Replacements in a minibinder against an Austropuccinia psidii protein

The target was the retrotransposon gag domain-containing protein of Austropuccinia psidii MF-1, possibly a single domain of it.

Target sequence: MKAPECLDGTQPFKVRNFIQSCQLIFHNDPEKFSQDRNKVLYATSFLIDRTAKWIEPYLSNLTNQDPNYLLNSWKLFQSQLSTSFGDPNEVRKAEEELDSLRMEEGGHVSLYISFFRSLVS

Starting binder sequence: SEIEIRKKILSEIKKELDLFEELDDYSSLANKLFLLVAIRQIIKKLLPKEIYEKNKSEIKAIFLAWILYFKNGGKLDKEELFEDFENLLKKILN

Modelled complex:
């Protein structure tokens, strides 16, 4: 599996590709990446320049075991990387997609799933 | 009791996870997003308004993290999803 390209934080469109590459690598080696901390530390090894400066304060406290600490949650890490260095339109679109998915009282989930599929494709 | 509210919310989330099935690529993403909608509706229904509004940004942050994860090709791990919401609820409901 090819390692992700290093991420310097100057090109927001590369953030999604970086996260997708990481997630493919984690999927293909689940024993190595059984814990989120290993996932996050792997990804931090490819951060340079602006993104390296961003993660540096967290790397200074490697003993923190709080599940909400950035190094201990892949979901939190990739979300904060996206909001800090990623394309703000993609983040806004993701929030709008979640908000547009509603089930009215008495409604049918299948109708909303069909509508959503037409928007995604 | 906040502990009872937390347990009830987690029980309802567990029911949704137990019934969840992945089907195909398009269904799978859409179904995962509707799972997140169902969880959001459970929280909004059962969490007291004052606690929801006080913690609105943190609640939104966990949903954003999961939607971005799924949109980036992430696979659902039901235990991770449940644990993330359990940890959130333990933080905002003592």
């Amino acid at each position: 599996m090819k390692a992700p390209e290093c991420l310097d934080g100057t090109q927001p469109f590369k953030v999604r590709n970086f996260i997708q590459s990481c997630q493919l690598i984690f999927h293909n080696d689940p024993e190595k990446f059984s814990q989120d901390r290993n996932k996050v530390l792997y990804a931090t090894s490819f951060l340079i320049d602006r993104t390296a400066k961003w993660i540096e304060p967290y790397l200074s406290n490697l003993t923190n075991q709080d599940p909400n600490y950035l190094l201990n949650s892949w979901k939190l890490f990739q979300s904060q990387l996206s909001t800090s260095f990623g394309d703000p339109n993609e983040v806004r679109k993701a929030e709008e997609e979640l908000d547009s998915l509603r089930m009215e009282e008495g409604g049918h989930v299948s109708l909303y799933i069909s509508f959503f599929r037409s928007l995604v494709s | 009791s906040e502990i009872e509210i937390r347990k009830k919310i987690l029980s309802e989330i567990k029911k949704e996870l137990d019934l969840f099935e992945e089907l195909d690529d398009y269904s799978s993403l859409a179904n995962k997003l509707f799972l997140l909608v169902a969880i959001r509706q459970i929280i909004k229904k059962l969490l007291p308004k004052e606690i929801y509004e006080k913690n609105k940004s943190e609640i939104k942050a966990i949903f954003l993290a999961w939607i971005l994860y799924f949109k980036n090709g992430g696979k659902l791990d039901k235990e991770e999803l449940f644990e993330d919401f359990e940890n959130l609820l333990k933080k905002i409901l003592n």

All structures and binding outcomes here were computed predictions, with no measured affinities behind them.

1. The first trial made R40S and L68A in the starting design, the initial incumbent (the best design so far). Binder R40 had formed a salt bridge with target D99, and L68 had rested against target S79. Predicted binding was reduced, and the variant could not be placed reliably on the target. Losing either the charge pair or the leucine's bulk could have been responsible.

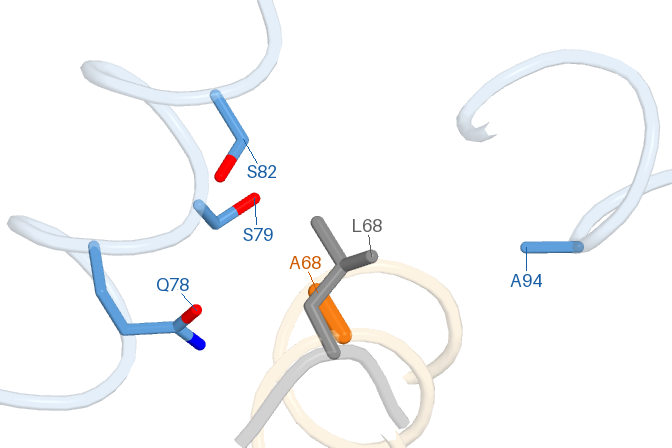
L68A near target Q78, S79, S82 and A94, with the old side chain gray, the new one orange and target residues blue. Here and below, any dashes link polar atoms that lie close in one sampled model; a bond that most other predictions lack is treated as absent in the text.

2. I67F put an aromatic ring on the binder's third helix, where isoleucine had contacted target A94 and L98. The variant probably ranked worse and was set aside. Its position on the target was uncertain, so contacts offered no explanation.

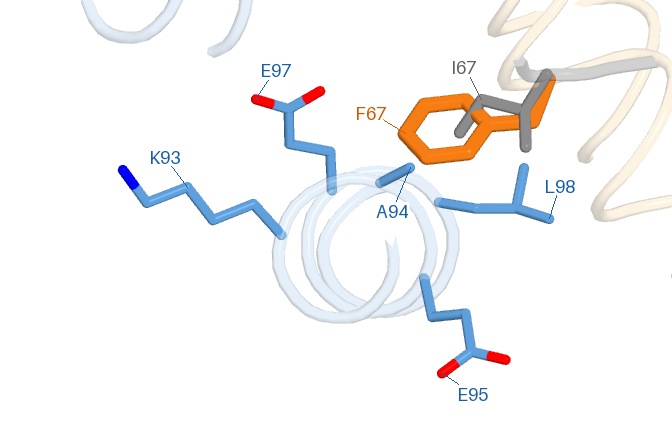
I67F laid onto the earlier design's pose, near target A94, E97 and L98.

3. A65K lengthened a third-helix residue that lay against target K75 and made a backbone hydrogen bond to target Q78. The variant was predicted to bind worse, with no dependable binding arrangement. A long, positive side chain may have been crowded here, or repelled by the target lysine.

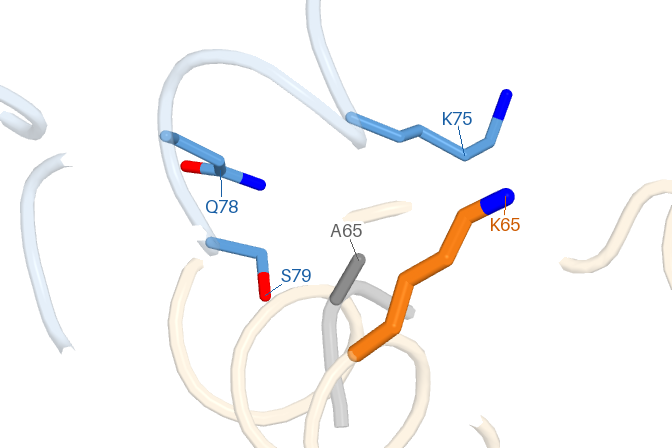
A65K beside target K75, Q78 and S79.

4. L33G removed a second-helix side chain that had leaned on target L101. Predicted binding was greatly improved, and the variant became the incumbent. Glycine only grazed target L98, L101 and F116, but the binder shifted and its N72 gained a hydrogen bond to target R16. The leucine may have obstructed a better overall fit.

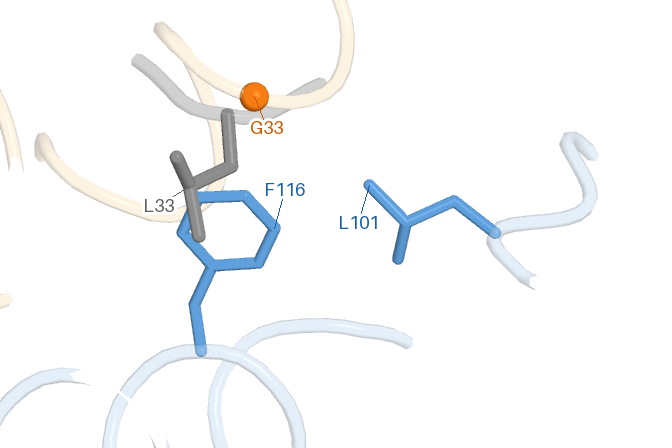
L33G near target L101 and F116.

5. A65L and E80D were made together. Binder A65 had contacted target K75 and Q78, while E80, on the fourth helix, had paired with target K75 close to the like-charged target D36. The variant ranked far worse and had no reliable placement. Together with trial 3, this suggested little room at position 65, although the shorter aspartate might also have weakened the salt bridge.

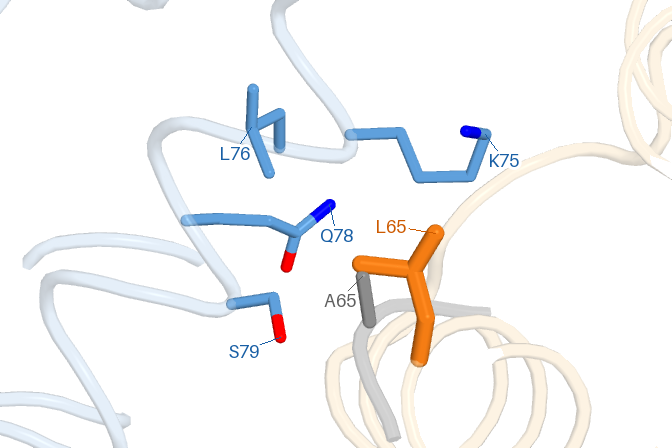
A65L among target K75, L76, Q78 and S79.

6. N31Q lengthened a second-helix amide that had brushed target V109. Predicted binding was sharply reduced, so asparagine stayed. Glutamine made no persistent target contact, but losing so faint a touch did not explain the size of the effect.

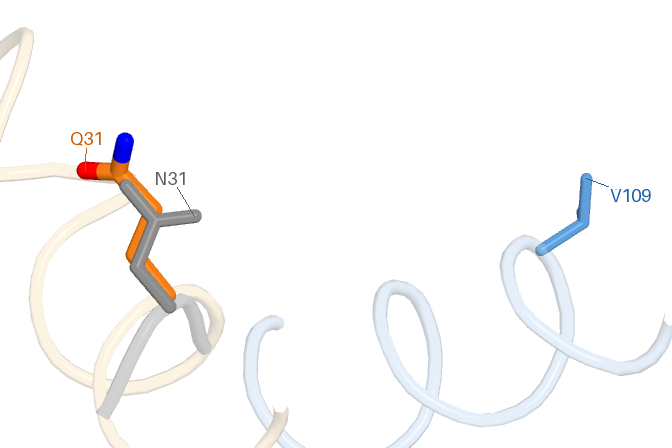
N31Q near target V109.

7. This trial combined S27A on the second helix with L64E on the third. The serine had grazed target I113, and the leucine had lain against target V91 and E95. The variant was predicted to bind far worse. Binder A27 lightly touched target Y112 and F116, and A30 gained contact with Y112, but E64 brought its negative charge against target E95. Repulsion was a plausible cause, though neither replacement was tested alone.

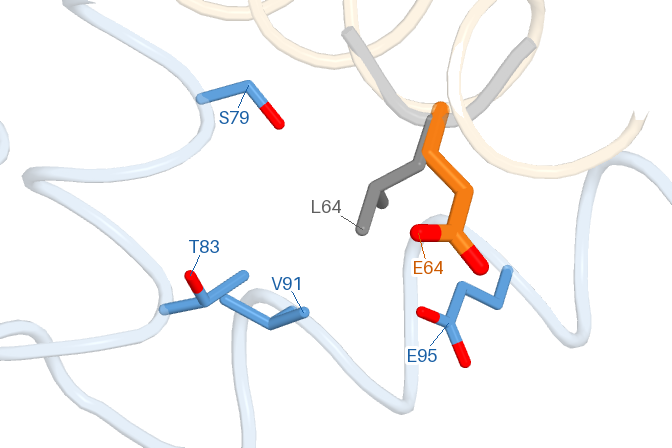
L64E near target S79, T83, V91 and E95.

8. V37F enlarged a second-helix residue nestled against target L101 and M103. The variant ranked far worse. The ring met target L101 and R102, the binder moved, and its R40 lost a hydrogen bond to the backbone of target L98. Phenylalanine was apparently too bulky to fit without disturbing its neighbors.

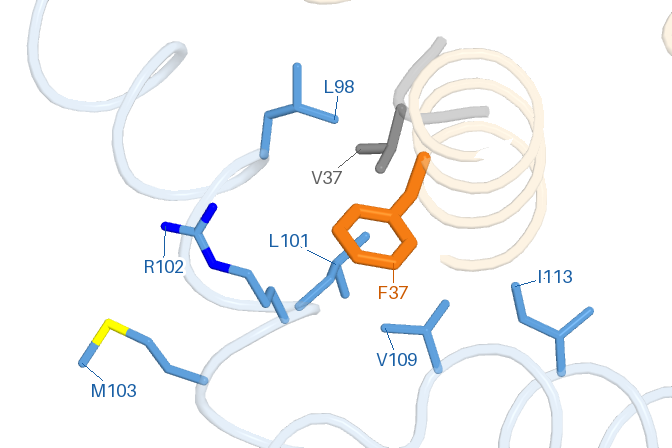
V37F near target L98, L101, R102 and M103.

9. W66Y exchanged aromatic residues on the third helix, where tryptophan had rested on target K75. Predicted binding was improved, and tyrosine was carried forward with G33. It kept the lysine contact, while binder R40 gained a hydrogen bond to the backbone of target L101. The smaller side chain may have let the binder settle more favorably.

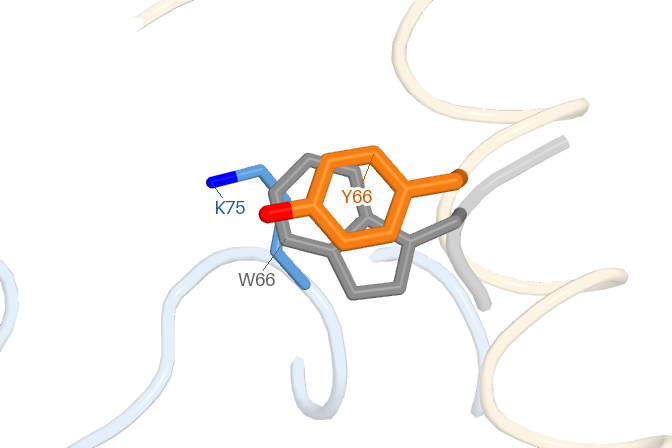
W66Y beside target K75.

10. F34N, on the second helix, was combined with I67F. Binder F34 had contacted target M103 and Y112, while I67 by now only skimmed target A94, L98 and L119. The variant ranked better, and both replacements entered the incumbent. N34 lightly touched target L101, V109 and L111, and F67 lay against target A94, E97 and L98. Binder K71 gained contact with target A94, while R40 lost its packing against target L98 and L64 lost touch with target V91. Since I67F had probably ranked worse in trial 2, the ring may have needed the earlier shift or the smaller residue at 34. Neither replacement could be credited separately.

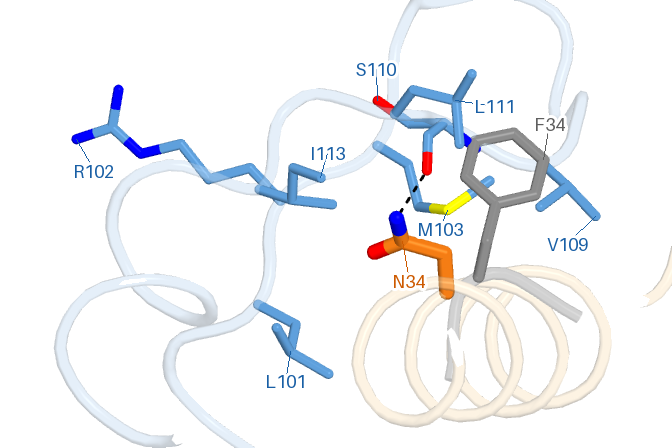
F34N near target L101, M103, V109 and L111.

11. Y66Q replaced the binder ring lying on target K75 with a flexible amide. Predicted binding was essentially unchanged, and tyrosine was retained. Glutamine kept the contact and added a hydrogen bond to that lysine. Binder D84 gained a salt bridge to the same residue, while A65 lost contact with it. Binder L68 settled against target S79, and K71 no longer lay near the like-charged target R16. These changes apparently balanced, suggesting that position 66 did not need a ring.

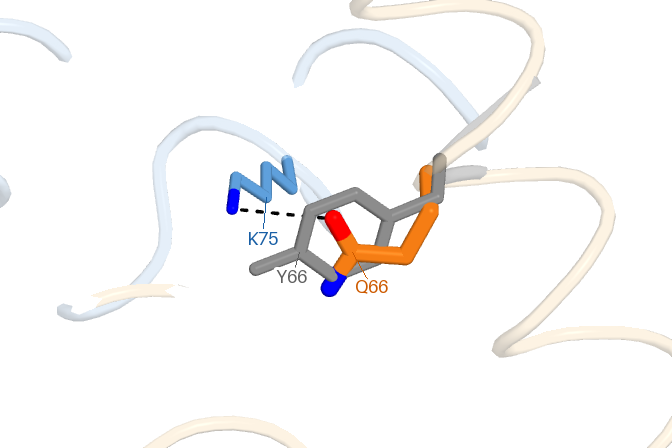
Y66Q beside target K75.

12. L68K introduced a charge on the third helix, where leucine had lightly touched target Q78, S79, S82 and A94. The variant was predicted to bind far worse and could not be positioned with confidence. Lysine may have been poorly suited to this uncharged patch, where enclosing it would cost favorable interactions with water.

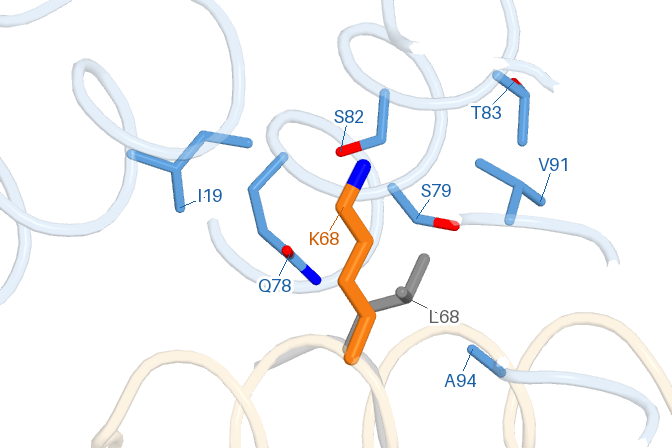
L68K laid onto the earlier design's pose, near target Q78, S79, S82 and A94.

13. Y26F and R40F were made together. Binder Y26, in a loop, had no lasting target contact, whereas R40 paired with target D99 and hydrogen-bonded to the backbone of target L98. Predicted binding was greatly reduced. Neither phenylalanine held a contact, the binder shifted, and its F67 came away from target E97 and L98. Loss of the arginine's polar bonds seemed the likelier cause, consistent with trial 1, although both trials included another replacement.

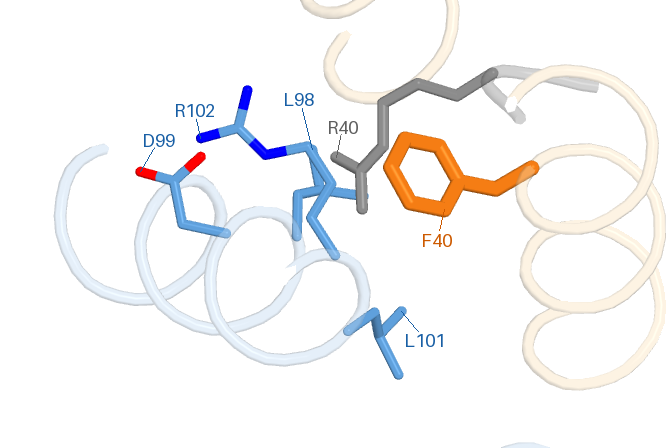
R40F near target L98, D99, L101 and R102.

14. V37A trimmed the binder valine that touched target L101 and M103. The variant ranked about the same, and valine was kept. Alanine reached only L101, and binder K71 was no longer close to target R16. Set beside trial 8, this suggested that position 37 tolerated shrinking much more readily than enlargement.

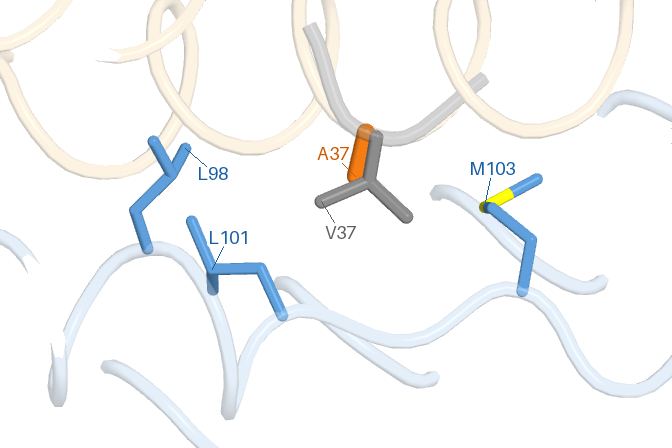
V37A near target L98, L101 and M103.

15. L64Y placed a large, hydroxyl-bearing ring where the binder leucine had contacted target E95. The variant was predicted to bind far worse. Tyrosine touched target E95, L98 and D99 and hydrogen-bonded to D99, but the binder shifted, with K71 again moving away from target R16. The added contacts may have come at the expense of the overall fit.

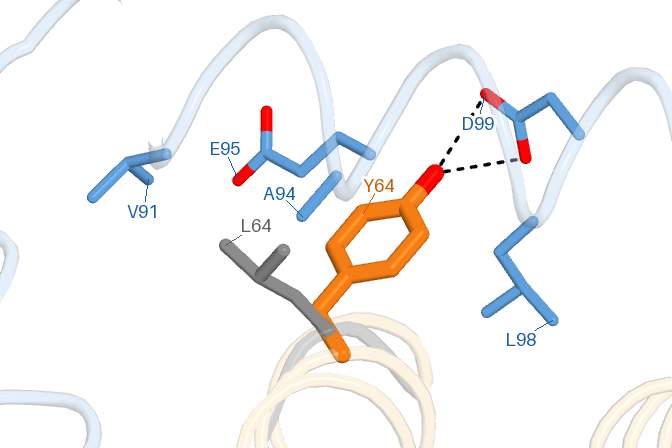
L64Y near target E95, L98 and D99.

16. This trial paired L23K with Y66Q. Binder L23 lay in a loop without steady target contact, and Y66 rested on target K75. Predicted binding was about unchanged, so neither replacement was kept. K23 also stayed clear of the target. As in trial 11, binder Q66 and D84 bonded to target K75, A65 lost contact with it, and L68 met target S79. The matching outcomes suggested that L23K had little effect.

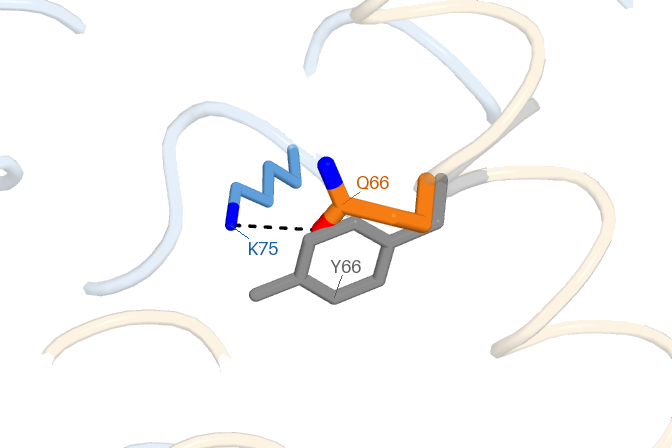
Y66Q next to target K75.

17. N72K replaced a third-helix asparagine that hydrogen-bonded to target R16, touched target I19 and Q20, and made a backbone hydrogen bond to target Q23. The variant ranked far worse, with no trustworthy placement. Lysine could not accept a hydrogen bond as the amide could, and its charge would probably have been repelled by the target arginine.

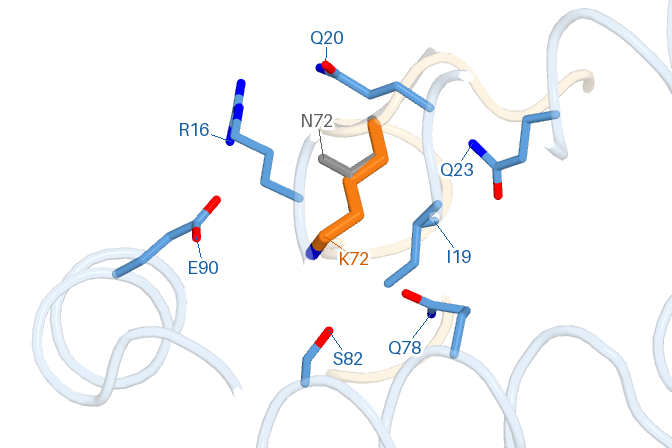
N72K near target R16, I19, Q20 and Q23.

The best design was the incumbent from trial 10, carrying L33G, F34N, W66Y and I67F. It ranked far better than the starting design, and its interface was predicted with confidence.

Final binder sequence: SEIEIRKKILSEIKKELDLFEELDDYSSLANKGNLLVAIRQIIKKLLPKEIYEKNKSEIKAIFLAYFLYFKNGGKLDKEELFEDFENLLKKILN

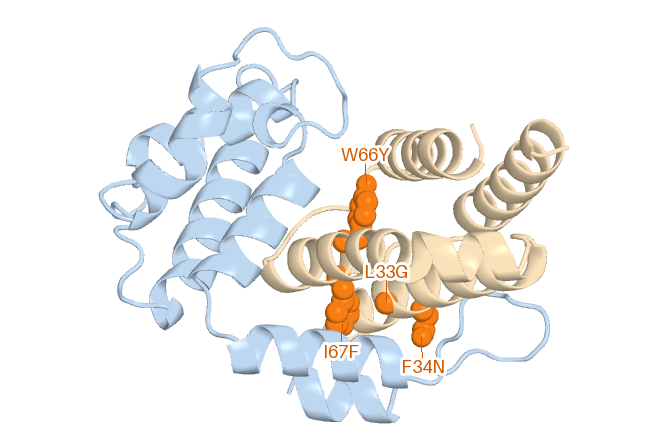
The final complex, with the target pale blue, the binder pale orange and side chains that differ from the start shown as orange spheres.

Against this target, the predictions favored an interface carried mainly by the binder's second and third helices. On the second, they favored glycine at 33, valine or alanine at 37 beside target L101, and arginine at 40 to pair with target D99. Asparagine was preferred to glutamine at 31, while asparagine at 34 was supported only together with phenylalanine at 67, which covered target A94, E97 and L98.

On the third helix, the predictions favored leucine at 64 and 68, a small residue at 65, tyrosine or glutamine at 66 against target K75, and asparagine at 72 facing target R16. Binder Y69 against target Q23 and W74, and K71 paired with target E97, also carried the modelled interface but were never varied. The predictions argued against large rings at 37 or 64 and lysine at 65, 68 or 72. Less certainly, because other replacements accompanied them, they disfavored an acid at 64 beside target E95 and the loss of arginine at 40.